# Mutating a nanobody against a bacterial enzyme IIB

The surface covered by the nanobody brings together the target's lysine- and arginine-rich N-terminal segment, the end of its C-terminal helix and several neighbouring loops. The target is the B component of a mannitol/fructose-specific enzyme II from the bacterial phosphotransferase system. All structures and binding outcomes described here are computational predictions, with no experimental measurement behind them.

Target sequence: MDKKRIKILAVCGMGLGSSLVLKMTIEKALKELGLEGDVQTADIVTAKGAGLDVDVIITSKELAEQLGEVKVPIVTVKNYVNVKEFVEGLKRVLNL

Starting nanobody: EVKLVESGGGLVQPGGSLRLSCAASGSGAGLFIMGWYRQTPGKQRDLVADIWSVGRTNYGDSVKGRFTISRDNTKNTVYLQMNSLKPEDTAVYYCYGWRSKDNQYWGQGTQVTVSS

In silico complex, binder last:
């Protein structure tokens, strides 16, 4: 079995119902790029408190600053429904 | 199109070391996954190692601990350091590149022979 599935952590704001939208937009971006992946969502507190076995983090600029230094690339986005922003960010960090 | 060019193969004694290189060139030479497969006559190509542009690596069971894959994204080049070589490592080694499920590339292959 080919296991070329990218692991993505979507970090979103606490108390917001936006995690599904963020996950769906990421999945659309992966499809556009011809990639498969597993998208997990987390709030900032959970993301800071856990060891991360993911390939890429996608979040806002503000939350990226709160995460600090991490071992994986971070894609920052402003508009959680703008698939183009996600595609361009993923191309950049994946060397596409 | 992307073209993969291997170098560094050859003849080496058991227990020796060899380093393979593979450079991707051409339009859109950036590749998400680069790596190496090997093939002996009459068998399918087996994964030796791959490395993702984000740093994730995978190794075949028979080479773990002896081989190390690395890449330089700015040069679109992948390297395979092969240590503690055994006669069983004798094969043609193919560079492999993966951009997407529809865009995959192979090099022409380089012979590695481990023999006294």
């Amino acid at each position: 079995m080919d296991k070329k599935r990218i692991k993505i952590l979507a970090v979103c704001g606490m108390g917001l119902g936006s995690s599904l939208v963020l996950k769906m937009t990421i999945e659309k971006a992966l499809k556009e790029l011809g990639l498969e992946g597993d998208v997990q969502t987390a709030d900032i507190v959970t993301a800071k408190g856990a060891g991360l076995d993911v390939d890429v983090i996608i979040t806002s600029k503000e939350l990226a600053e709160q995460l600090g230094e991490v071992k994986v690339p971070i894609v920052t986005v402003k508009n959680y429904v703008n698939v183009k922003e996600f595609v361009e960010g993923l191309k950049r960090v994946l060397n596409l | 199109e992307v073209k993969l060019v291997e170098s560094g193969g050859g003849l080496v004694q058991p227990g020796g070391s060899l380093r393979l290189s593979c450079a991707a060139s051409g339009s859109g030479a950036g590749l998400f996954i680069m790596g190496w497969y090997r093939q002996t006559p009459g068998k399918q190509r087996d994964l030796v190692a791959d490395i993702w542009s984000v740093g994730r690596t995978n190794y075949g069971d028979s080479v773990k601990g002896r081989f190390t894959i690395s890449r330089d994204n700015t040069k679109n080049t992948v390297y395979l350091q092969m240590n503690s070589l055994k006669p069983e490592d004798t094969a043609v080694y193919y560079c492999y590149g993966w951009r997407s499920k529809d865009n995959q590339y192979w090099g022409q292959g380089t012979q590695v022979t481990v023999s006294s």

Residues are numbered sequentially along each chain, without an antibody numbering scheme. Every mutation is in the nanobody, and each trial is compared with the template, the best design up to that point.

## 1. W52L

W52, in CDR2, lies against target K4, R5 and I6. Replacing it with leucine is predicted to be very harmful, and no reliable complex emerges. The broad indole probably covers the aliphatic parts of these residues in a way that leucine cannot.

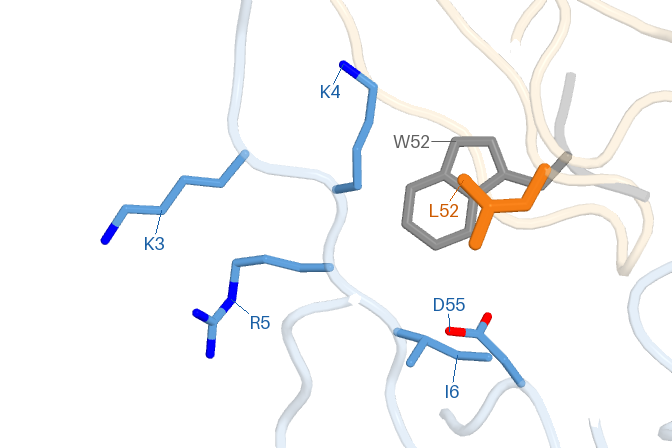
W52L beside target K4, R5 and I6, with the old side chain in gray, the new one in orange and target residues in blue. Each close-up shows one of several predicted models, with close polar atoms joined by dashes; the description keeps to bonds found in a majority of the models.

## 2. I33L and S100V

I33, in CDR1, touches target K4, while S100, in CDR3, rests on target G34. Together the mutations are predicted to diminish binding sharply, leaving the nanobody's placement uncertain. Either the altered branching at 33 or the lost hydroxyl at 100 could be responsible.

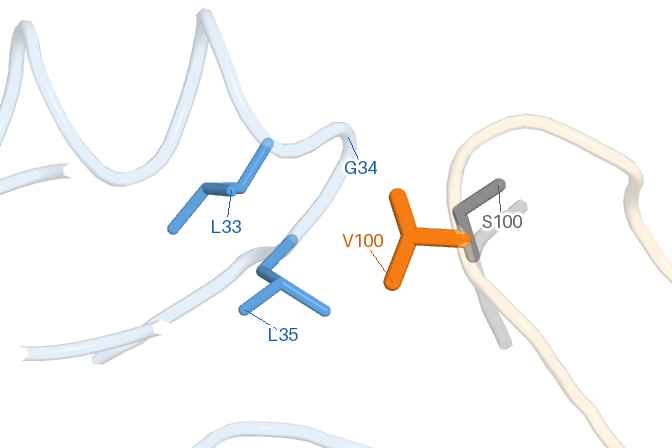
S100V overlaid on the template's pose, near target L33, G34 and L35.

## 3. S100T

Threonine adds a methyl group to the serine beside target G34. The variant is expected to be a weaker binder. T100 still meets G34, so the contacts offer no explanation, although a β-branched side chain may fit awkwardly here.

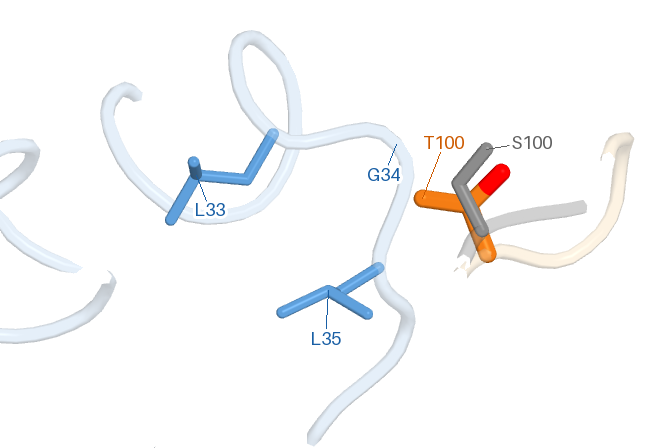
S100T with target L33, G34 and L35.

## 4. W52D and S53D

W52 covers target K4 to I6, and S53 lies against target L94, hydrogen-bonding to its backbone. Aspartate at both positions is predicted to be very harmful, with no dependable binding mode. Nearby positive charge on the target apparently cannot compensate for losing a ring and a hydroxyl together.

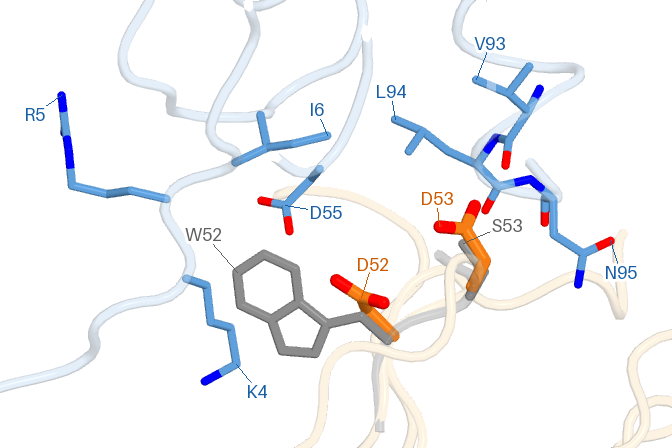
W52D and S53D overlaid on the template's pose, near target K4, R5, I6 and L94.

## 5. S53P

Here only the serine bonded to the backbone of target L94 changes. Proline is predicted to diminish binding greatly, and the complex cannot be modelled with confidence. It has no hydrogen-bond donor and may also distort CDR2.

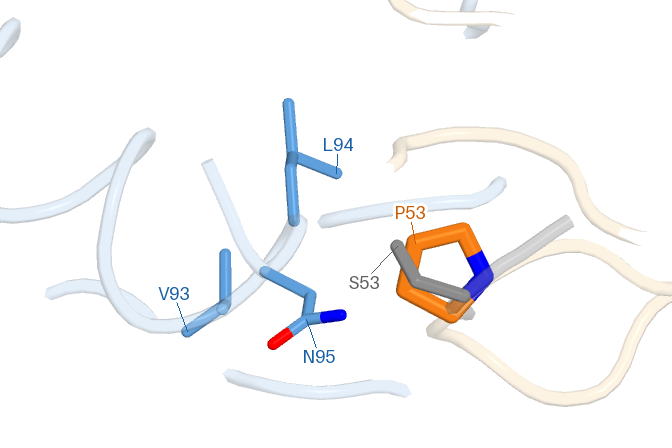
S53P with target V93, L94 and N95.

## 6. S100N

Asparagine replaces the serine resting on target G34. The mutation is predicted to boost binding, and the variant becomes the template. N100 keeps the G34 contact and adds a hydrogen bond to the backbone of target L33. Its amide probably reaches a helix end that the shorter serine and threonine do not.

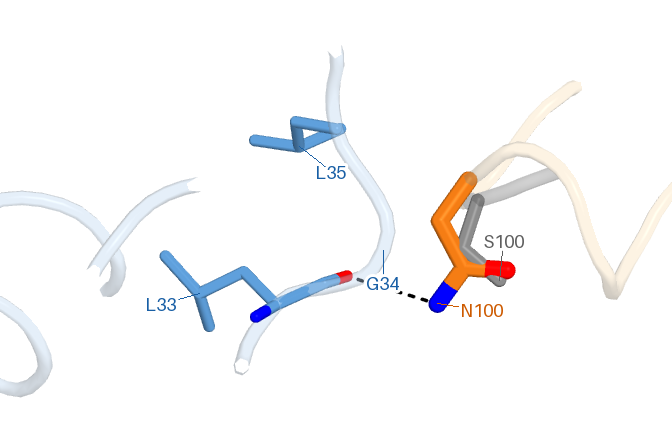
S100N with target L33, G34 and L35.

## 7. S53R

A long, charged side chain replaces the serine that bonds to target L94. The result is expected to be a much weaker binder, with no well-defined placement. Arginine can donate hydrogen bonds, but is probably too large for so close an approach to the target's backbone.

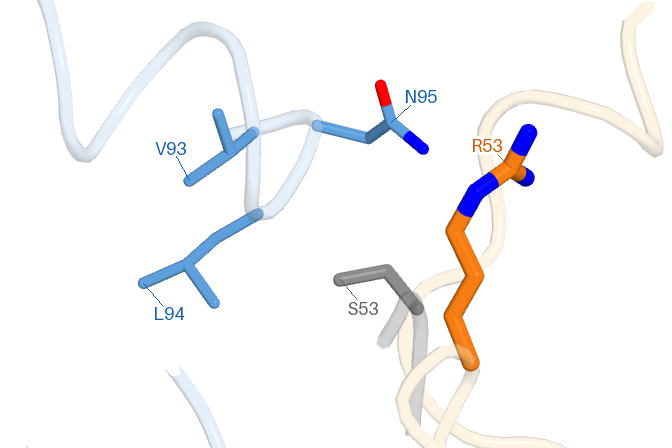
S53R with target V93, L94 and N95.

## 8. G30S and S53L

G30, in CDR1, only grazes target N95, while S53 holds the backbone of target L94. This pair is predicted to be very harmful. S30 hydrogen-bonds to N95, but L53 merely brushes L94 and N95.

The surroundings also rearrange. Nanobody F32 leaves target I6 and meets L96, while nanobody V54 and R56 reach target P73 and K7, respectively. Framework residues N73 and N76 both lose target N95. The new contacts apparently do not offset the losses, though neither mutation can be blamed individually.

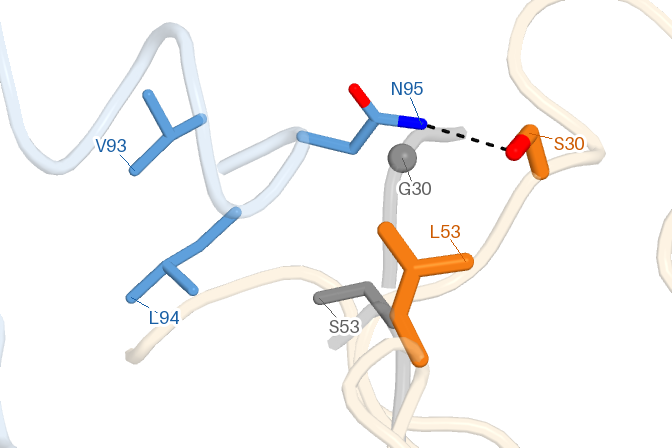
G30S and S53L with target V93, L94 and N95.

## 9. F32L

F32, in CDR1, packs against target I6 and L94. Leucine is predicted to be helpful and is carried into the template. L32 retains only the L94 contact, while nanobody R56 gains a hydrogen bond to the backbone of target R5. The smaller hydrophobic side chain may let CDR2 settle more favorably.

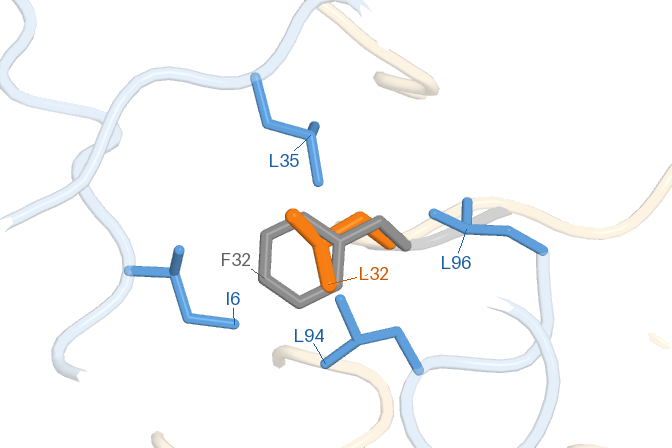
F32L among target I6, L35, L94 and L96.

## 10. W98E

W98, in CDR3, lies against target K4 and L35. Glutamate is predicted to diminish binding severely, and no credible complex is obtained. A carboxylate could pair with the lysine's tip, but is likely a poor partner for its hydrocarbon stem or for leucine.

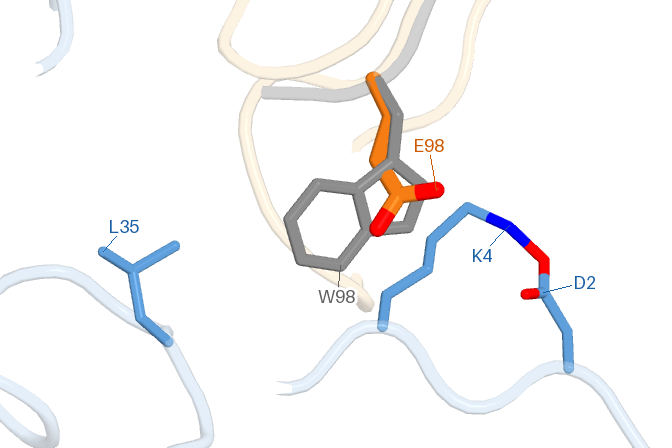
W98E overlaid on the template's pose, near target K4 and L35.

## 11. V54P and Q104E

V54, in CDR2, touches target D55, whereas Q104, in CDR3, has no persistent target contact. The double mutant is expected to be a stronger binder and becomes the template. P54 contacts target D55, P73 and L94, and nanobody R56 now packs against target K7. E104 makes no lasting contact either.

Proline may stiffen the loop while filling more of the interface, and glutamate may complement the basic surface from a distance. Their contributions cannot be separated.

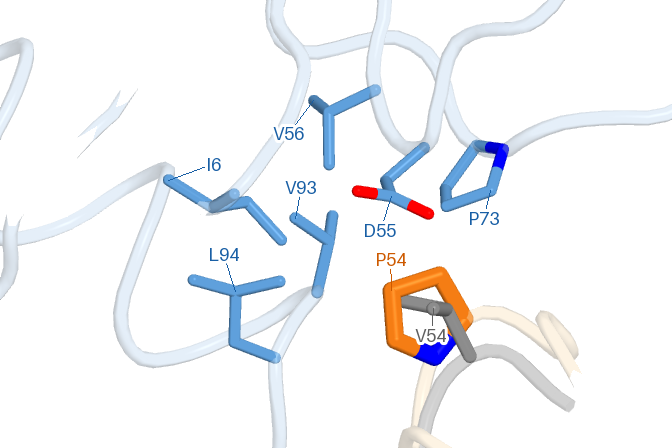
V54P among target D55, P73 and L94.

## 12. R56F

R56, in CDR2, forms a salt bridge with target D55, hydrogen-bonds to the backbone of target R5 and lies against the like-charged target K7. Phenylalanine is predicted to be very harmful, leaving the binding mode unresolved. The polar interactions it removes probably outweigh any relief of repulsion from K7.

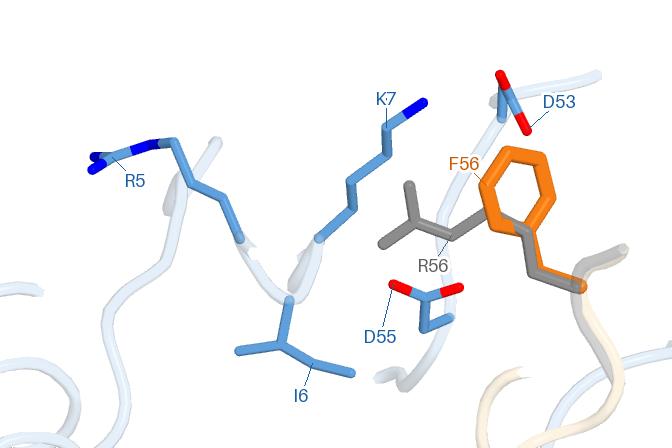
R56F overlaid on the template's pose, near target R5, K7 and D55.

## 13. L32F

This mutation restores phenylalanine where L32 touches target L94. The variant is expected to be a much weaker binder, even though F32 contacts target I6, L35 and L94. The contacts do not explain so large a loss. The ring may crowd the site, perhaps more so now that nanobody P54 also lies against L94.

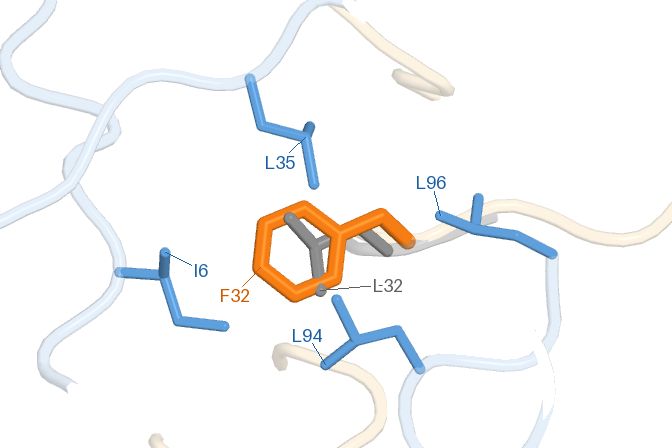
L32F among target I6, L35, L94 and L96.

## 14. G30S

G30, which lightly touches target N95 and L96, is now mutated on its own. Serine is predicted to diminish binding. S30 packs against N95, but N95 loses its hydrogen bonds to the backbone of nanobody L31 and to framework N76. As in trial 8, serine here accompanies loss of the N76 bond, suggesting that glycine leaves N95 room to meet its partners.

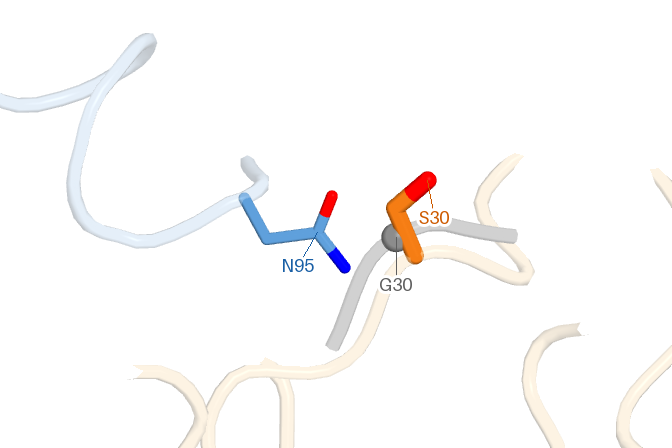
G30S beside target N95.

## 15. W52Q and R56G

W52 covers target K4 to I6, and R56 engages target R5, K7 and D55. Changing both is predicted to be very harmful and yields no trustworthy complex. Glutamine lacks the aromatic face and glycine cannot form the salt bridge, so the result agrees with the single mutations at these positions.

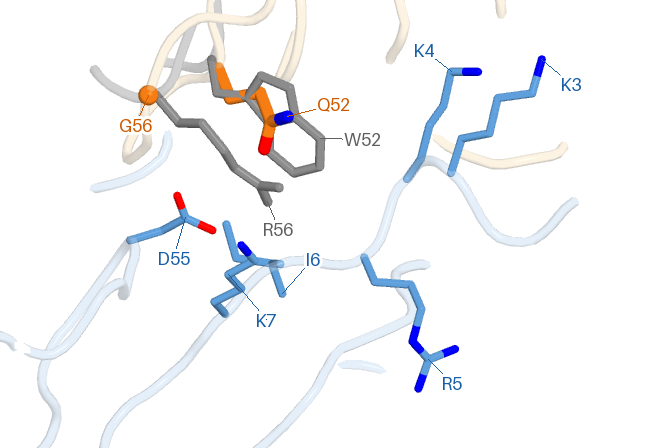
W52Q and R56G overlaid on the template's pose, near target K4 to K7 and D55.

## 16. W98L and K101G

W98 contacts target K4 and L35, while K101 rests on target G34 and shares a backbone-to-backbone hydrogen bond with it. The pair is predicted to diminish binding greatly, and the nanobody has no reliable placement. Leucine offers less surface than tryptophan, and glycine, though capable of the backbone bond, may loosen CDR3. Either could account for the loss.

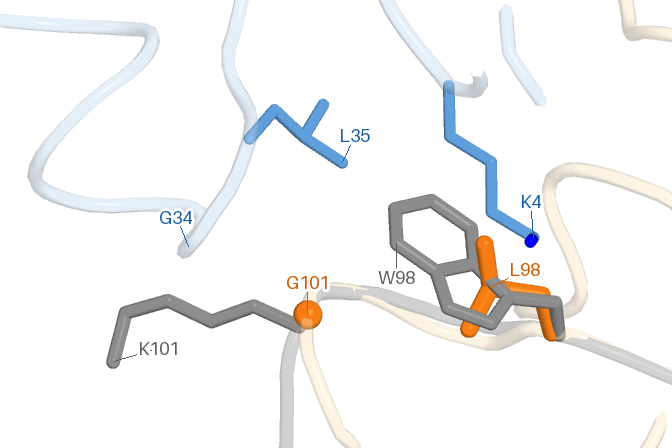
W98L and K101G overlaid on the template's pose, near target K4, G34 and L35.

## The resulting design

The best design is the template from trial 11, which carries F32L, V54P, S100N and Q104E. Its complex is modelled with confidence, and it is expected to be a much stronger binder than the starting nanobody.

Final nanobody: EVKLVESGGGLVQPGGSLRLSCAASGSGAGLLIMGWYRQTPGKQRDLVADIWSPGRTNYGDSVKGRFTISRDNTKNTVYLQMNSLKPEDTAVYYCYGWRNKDNEYWGQGTQVTVSS

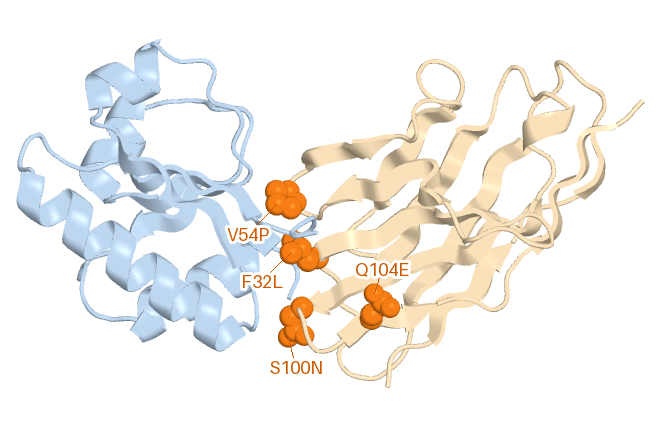
The whole final complex, with the target in pale blue, the nanobody in pale orange and side chains that differ from the start as orange spheres.

## What this target favors

At the target's basic N-terminal segment, the predictions favor broad aromatic side chains: nanobody W52 over K4 to I6, and W98 against K4 and L35. Nanobody I33 and Y96 also meet K4, although neither is tested alone. Arginine is favored at nanobody position 56, where it bridges target D55 and the R5 backbone.

Around target L94 and N95, compact residues are preferred: glycine at nanobody position 30, leucine at 32 and serine at 53. Proline at 54 also fits, with the caveat that it is tested only alongside E104. At target L33 and G34, the predictions favor backbone hydrogen bonding, supplied by the amide of nanobody N100 and the main chain of K101.

The changes to avoid, according to these models, are smaller or acidic replacements for the tryptophans, loss of the S53 hydroxyl or the R56 salt bridge, β-branching at 100, and added bulk at 30 or 32, even when that bulk creates new contacts.